Stepwise mutation of a minibinder against a DUF3168 domain-containing protein

The target was a DUF3168 domain-containing protein from Lachnospiraceae bacterium.

Target sequence: MRYSEVYDALKETGLPVTYEFWENGDIPPLPYIVFTYPDNDDFIADNTNYSEIVTLQVGLYTKRRSVAVERGVENVLKQYFTPYRKTSDYVSADSLQETLYTLEVAING

Starting binder sequence: DEAAAAGDDDRDREYEELYAQLKLGQDQLMQLLRDARRSGDDNADVRRDIRRAFRRLRKQFRARLRELRRRA

This is the structural model for those sequences.
């Protein structure tokens, strides 16, 4: 799956999506999604012809834990990316929480 | 039961601090990018440095989260 396909799939959640950081300099209102490839710097984004299995991390950021928002993200992940690991914590914070999905994807040119 | 209840309060405070640190770090990095744009210094080198700083921020945040979970 290509980088653009990952971005397009995540956009089906209806949430703002970015790769690594917000290039316009402004963080959108919660909830939003940030995805990264923690094992690679910039190489995967160059759309190379290598076939490789890489770790994809999808960070869902919400003000509080939200089952409805999480389910929406998980429906997209199940449609395009399976299996995945989910890591989340219950907190009472009002400003930011991360739910992290970790999965392996095949990157083809 | 009392020890378990006290442990839950400590975990909530530690998680809240970690998430506050993540939010602060993200806000600071985005302010650096906005400042660079305002000064006309927004270029590939600055964006690469910002990207690497976000990666470090998230890596440190997630490592501290794993440590907190391990102590549970």
């Amino acid at each position: 799956m290509r980088y653009s396909e990952v971005y397009d799939a995540l956009k089906e959640t209806g949430l703002p999506v970015t790769y690594e950081f917000w290039e316009n300099g402004d963080i959108p209102p919660l909830p939003y999604i940030v995805f990264t490839y923690p094992d690679n710097d910039d190489f995967i984004a160059d759309n190379t012809n290598y076939s490789e299995i890489v770790t994809l991390q999808v960070g869902l950021y919400t003000k509080r834990r939200s089952v409805a928002v999480e389910r929406g993200v998980e429906n997209v992940l199940k449609q395009y990316f399976t299996p995945y690991r989910k890591t989340s914590d219950y907190v009472s914070a009002d400003s930011l929480q991360e739910t992290l999905y970790t999965l392996e994807v095949a990157i083809n040119g | 039961d009392e020890a378990a209840a006290a442990g839950d309060d400590d975990r909530d405070r530690e998680y809240e601090e970690l998430y506050a640190q993540l939010k602060l770090g993200q806000d600071q990095l985005m302010q650096l990018l906005r400042d660079a744009r305002r000064s006309g210094d927004d270029n590939a080198d600055v964006r690469r440095d910002i990207r690497r700083a976000f990666r470090r921020l998230r890596k440190q945040f997630r490592a501290r989260l794993r440590e907190l979970r391990r102590r549970a």

All structures and binding effects described here were predicted by computation, and none was measured in a laboratory.

Step 1. D42Y was predicted to boost binding. The binder's Asp42, in the loop between its helices, had made no stable contact, whereas tyrosine grazed target Phe21 and Glu23. Binder Arg47 also settled against Glu23, although Arg37 lost its hydrogen bond to the target's Asn24 backbone. Removing a negative charge near an acidic residue may have helped. This variant became the template.

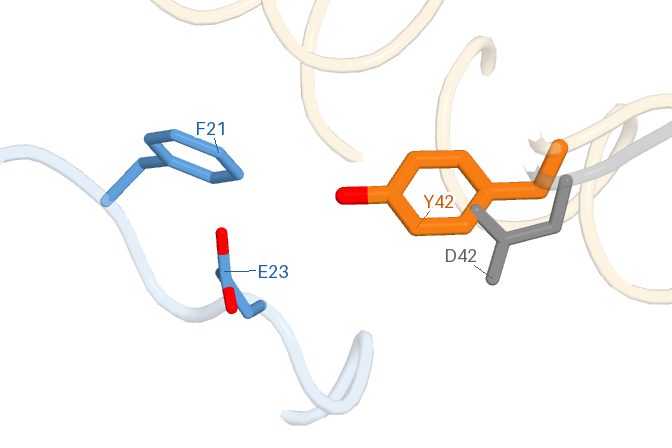
D42Y beside target Phe21 and Glu23, with the old side chain in gray, the new one in orange and target residues in blue. Each close-up shows one of several predicted models, with close polar atoms joined by dashes; the text goes by what most predictions agree on, which may be fewer bonds.

Step 2. R52K left predicted binding essentially unchanged. Arg52, on the binder's second helix, had formed a salt bridge with target Asp42, while lysine found no lasting partner. The bridge therefore seemed dispensable. The template was kept.

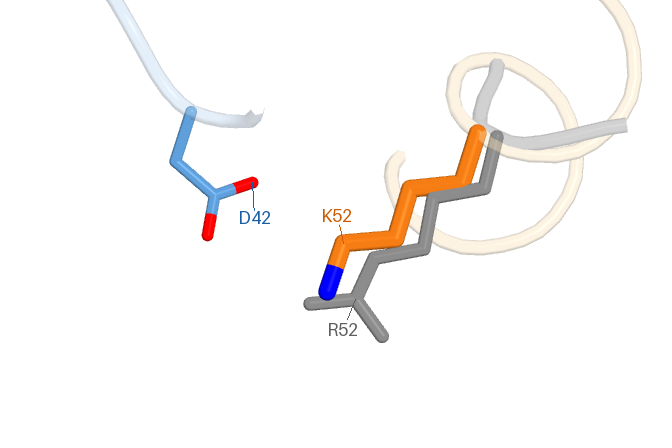
R52K with target Asp42.

Step 3. Y15F+R47S+R58V+L65K was predicted to diminish binding sharply, and the variant could not be placed reliably on the target. In the template, Tyr15 had rested against target Asp89 and Val91, and Leu65 had brushed Asp89. Binder Arg47 had paired with target Glu23, and Arg58 had hydrogen-bonded to the Glu20 backbone. Serine and valine could not reproduce those long polar reaches, but no single mutation could be blamed.

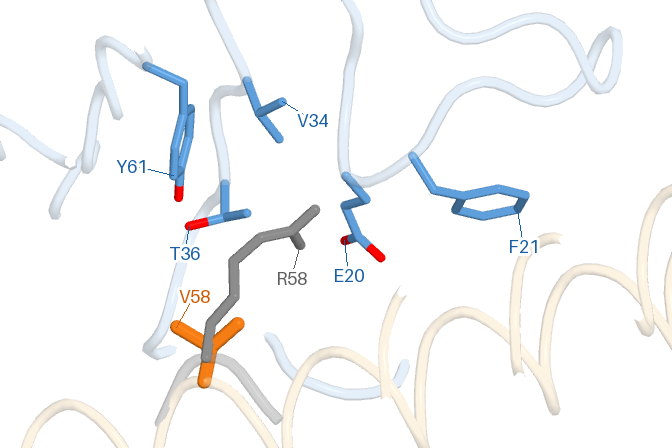
R58V, overlaid on the template's pose, near target Glu20, Phe21 and Val34.

Step 4. Y19N+L22W+R52H+R55N diminished predicted binding. Binder Tyr19 had lain along target Gln97 and Glu98 and hydrogen-bonded to both, whereas asparagine bonded only to the Leu96 backbone. Trp22 preserved leucine's contact with target Leu96. His52 and Asn55 merely skimmed the acidic surface, giving up salt bridges to target Asp42 and Glu20, respectively. The shorter side chains at 19 and 55 were plausible causes, and the variant was dropped.

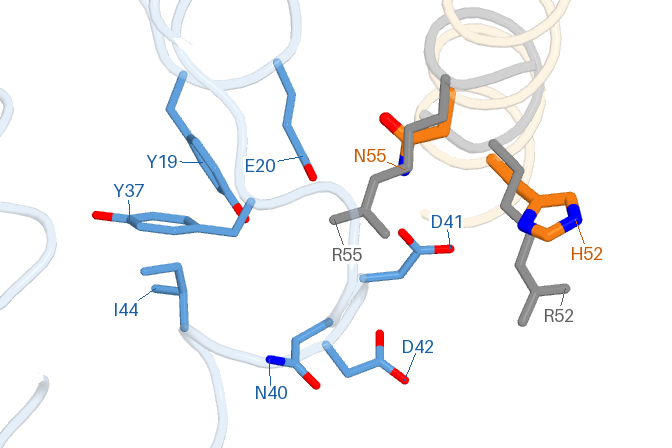
R55N+R52H near target Glu20, Asp41 and Asp42.

Step 5. R37K+R51I+R52L+L68V was also expected to diminish binding. Lys37 retained the hydrogen bond to the target's Glu23 backbone, and position 68 stayed clear of the interface. Ile51 still leaned on target Glu20 and Phe21 but could not replace arginine's salt bridge to Glu20, while Leu52 gave up the bridge to Asp42. Placing hydrocarbon beside these carboxylates probably cost more than the packing repaid.

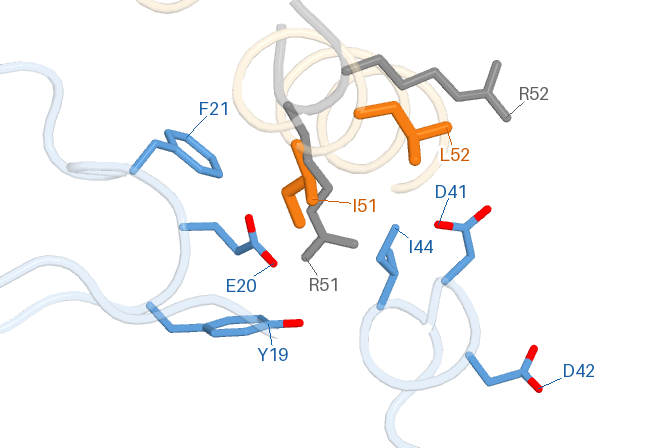
R51I+R52L near target Glu20, Phe21, Asp41 and Asp42.

Step 6. With D27S+R34G+R51M+R52L, predicted binding diminished greatly and no credible complex emerged. Binder Asp27 had only skirted target Ile27, but Arg34 had hydrogen-bonded to the Gly25 backbone, and Arg51 and Arg52 had bridged to Glu20 and Asp42. The combined loss of positive charge may have been responsible, and glycine could also have loosened the first helix.

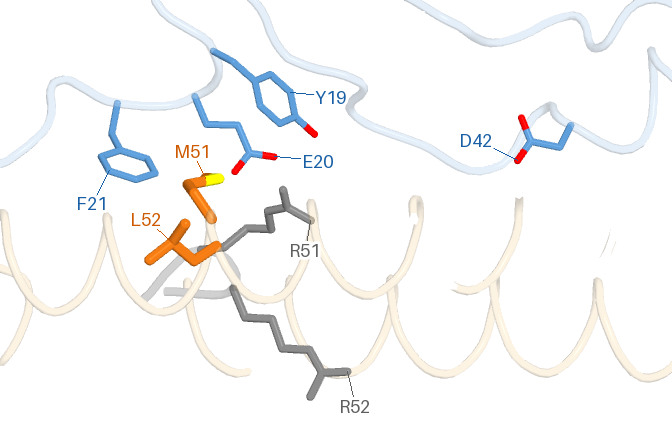
R51M+R52L near target Glu20, Phe21 and Asp42.

Step 7. A boost in binding was predicted for L65M. Leucine, late in the binder's second helix, had scarcely reached target Asp89, whereas the longer, more flexible methionine lay against it. Binder Tyr15 and Tyr19 gained hydrogen bonds to Asp89, although Arg55 lost those to the target's Asn40 and Asp41 backbone. A closer fit around Asp89 was the likely benefit, and the variant became the template.

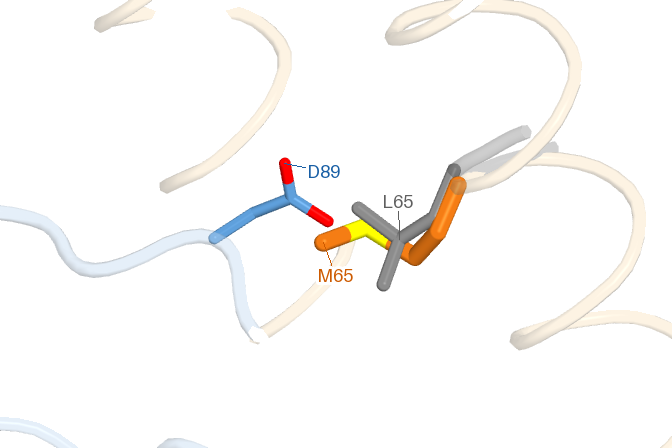
L65M beside target Asp89.

Step 8. R37K made no appreciable difference to predicted binding. Lysine donated the same hydrogen bond to the target's Glu23 backbone as arginine had. Nearby, binder Arg34 exchanged target Gly25 for a salt bridge with Asp26, and Tyr42 drew closer to Glu23. These shifts apparently balanced out, and the mutation was not adopted.

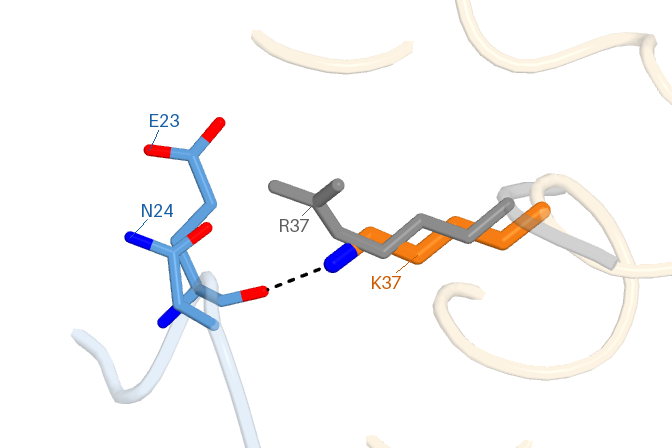
R37K near target Glu23 and Asn24.

Step 9. R47F was predicted to diminish binding severely, leaving the binder's position uncertain. Arg47, early in the second helix, had nestled against target Phe21 and Glu23 while forming a salt bridge with the glutamate. A phenyl ring could offer packing but no charge, which suggested that the ion pair mattered.

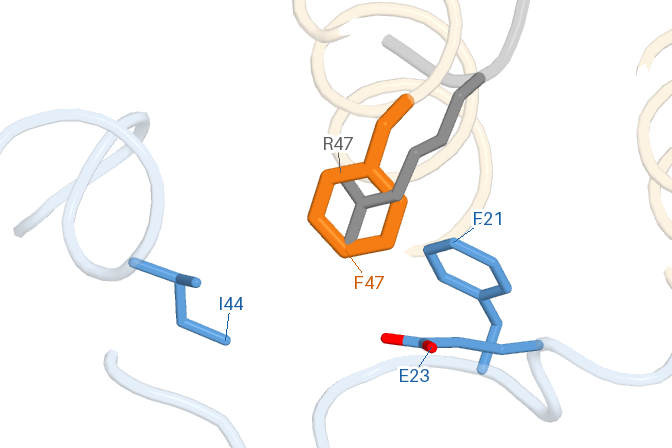
R47F near target Phe21, Glu23 and Ile44.

Step 10. R48M had a neutral effect on predicted binding. Binder Arg48 had made only glancing contact with target Asp42, and methionine made no steady contact. Charge at this peripheral position seemed to contribute little. The template stood.

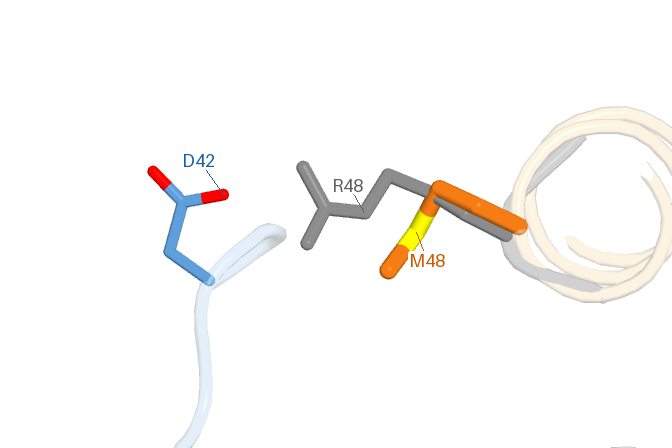
R48M with target Asp42.

Step 11. Predicted binding was similarly unaffected by D27M. Asp27, on the binder's first helix, had just brushed target Ile27. Methionine did not engage that hydrophobic neighbor, so it added no packing and was not carried forward.

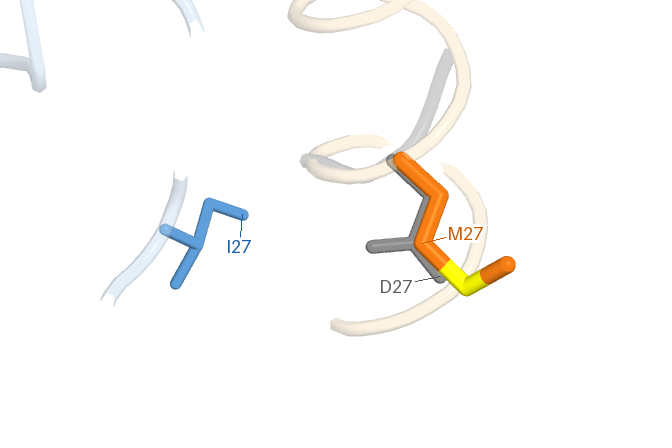
D27M with target Ile27.

Step 12. E16A+Y42F+R47F+M65I diminished predicted binding by a wide margin. Ala16 largely withdrew from target Val91 and Ala93, Phe42 lost tyrosine's light contact with Phe21 and Glu23, and Ile65 receded from Asp89. Binder Tyr15 and Tyr19 also lost their hydrogen bonds to Asp89. Phe47 did fit against target Phe21 and Glu23, but without the salt bridge. The result agreed with step 9, although the other mutations may have shared the cost.

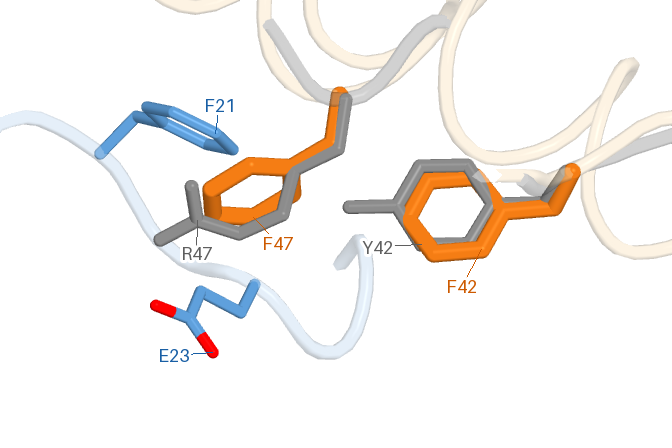
R47F+Y42F near target Phe21 and Glu23.

Step 13. For R62I, the prediction was greatly diminished binding, with no dependable binding geometry. Binder Arg62 had reached across the target's strands, hydrogen-bonding to Gln57 and Tyr61, pairing with Glu98 and lying against Leu100. Short, nonpolar isoleucine could supply none of the polar interactions, which probably explained the loss.

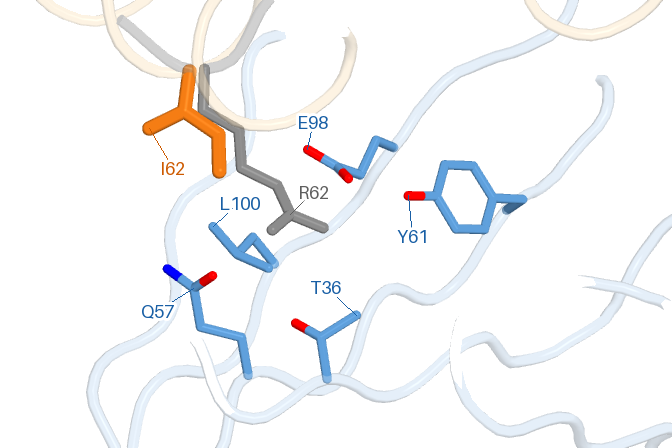
R62I, overlaid on the template's pose, near target Gln57, Tyr61, Glu98 and Leu100.

Step 14. R47I was predicted to diminish binding, though less than R47F. Isoleucine stayed against target Phe21 but lost all of arginine's contact with Glu23. Farther away, binder Tyr15 and Tyr19 lost their hydrogen bonds to target Asp89. Hydrophobic packing again seemed an inadequate substitute for the salt bridge.

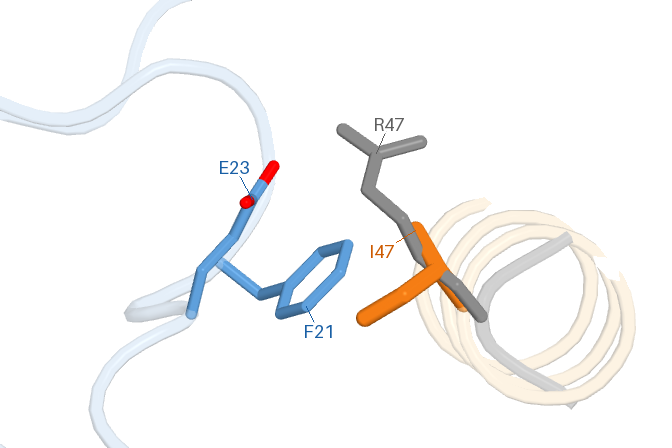
R47I near target Phe21 and Glu23.

Step 15. R62Y diminished predicted binding drastically, and the complex could not be modelled with confidence. Tyrosine offered bulk and a hydroxyl group, but no charge to match target Glu98, and its rigid ring was unlikely to mimic arginine's bonding to Gln57 and Tyr61. Together with step 13, this pointed to a need for a long, positively charged side chain.

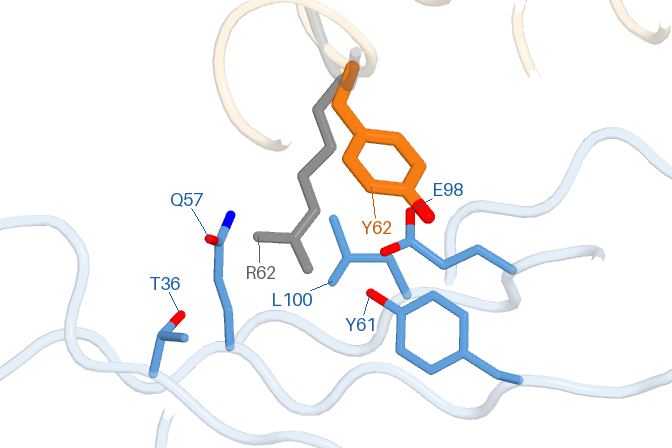
R62Y, overlaid on the template's pose, near target Gln57, Tyr61, Glu98 and Leu100.

Step 16. M30Q+R34K+R48Q+R52N was predicted to boost binding. Binder Met30 had simply rested on target Trp22, Gly25 and Ile27. Glutamine kept the Ile27 contact and hydrogen-bonded to the backbone of Trp22 and Gly25, while Lys34 traded Gly25 for a salt bridge with target Asp26. Gln48 remained marginal, and Asn52 gave up the bridge to target Asp42. Binder Tyr42 gained a hydrogen bond to Glu23, whereas Tyr15 and Tyr19 lost bonding to Asp89. A better polar match to the loop from Trp22 to Ile27 may have driven the gain, but no mutation was tested alone. The whole set entered the template.

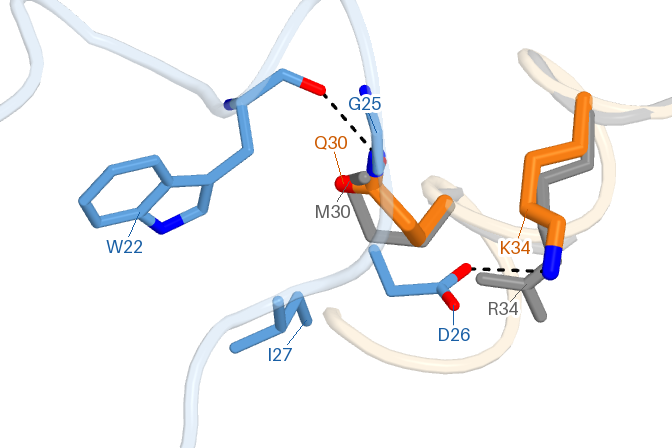
M30Q+R34K near target Trp22, Gly25, Asp26 and Ile27.

Step 17. L22A+Q26L+R55K+R58A was expected to diminish binding heavily and gave no convincing placement. Binder Leu22 had covered target Leu96, while Gln26 had made only light contacts, including one with Tyr32. Arg55 had bridged to target Glu20 and Asp41 and bonded to the Tyr37 and Pro38 backbone, and Arg58 to the Glu20 backbone. Alanine removed reach at 22 and 58, and lysine may not have sustained arginine's branched bonding at 55. The individual costs remained unresolved.

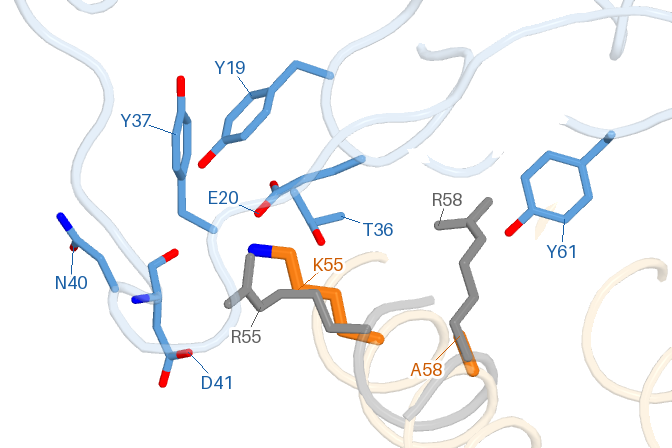
R55K+R58A, overlaid on the template's pose, near target Glu20, Tyr37 and Asp41.

Step 18. Q30H+K34H+R55W+M65K likewise diminished predicted binding greatly, with no reliable complex. The histidines replaced the binder's flexible partners for the target's Trp22 and Gly25 backbone and for Asp26, while lysine replaced the methionine beside Asp89. Tryptophan put a bulky, uncharged ring where Arg55 had paired with target Glu20 and Asp41. Any of these could have contributed, and the template was retained.

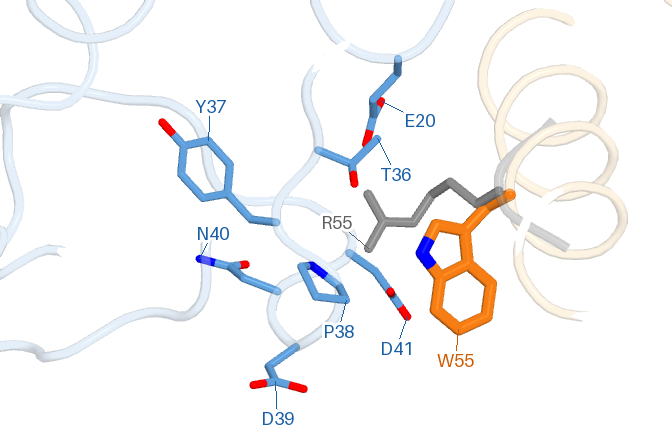
R55W, overlaid on the template's pose, near target Glu20, Tyr37, Pro38 and Asp41.

The best design overall came from step 16 and carried M30Q+R34K+D42Y+R48Q+R52N+L65M. It was predicted to bind far better than the starting design, through a confidently modelled interface.

Final binder sequence: DEAAAAGDDDRDREYEELYAQLKLGQDQLQQLLKDARRSGDYNADVRQDIRNAFRRLRKQFRARMRELRRRA

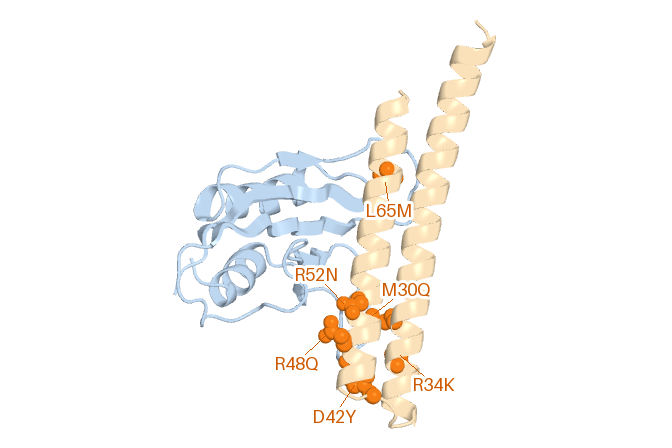
The final complex, with the target in pale blue, the binder in pale orange and side chains differing from the start as orange spheres.

Overall, the predictions favored long, positively charged side chains facing the target's acidic residues. The clearest cases were binder Arg47, paired with target Glu23, and Arg62, among Gln57, Tyr61 and Glu98. Binder Arg51, Arg55 and Arg58, around target Glu20 and Asp41, also appeared worth keeping, although they were changed only in combinations. Arg69, paired with target Asp89, was never varied.

Around these charges, the predictions favored tyrosine at binder position 42 beside target Glu23 and methionine at 65 beside Asp89. Glutamine at 30 and lysine at 34 suited the target's Trp22 to Ile27 loop, as part of a larger set. The best design also retained nonpolar or aromatic packing, with binder Leu33 and Phe54 on target Phe21, Tyr15 on Val91, Tyr19 and Leu22 on Leu96, and Phe61 on Glu98. Positions 27, 37, 48 and 52 tolerated the single substitutions tried. The changes to avoid were hydrophobic or aromatic replacements for Arg47 and Arg62 and, less certainly, combinations that shortened or neutralized the side chains around target Glu20.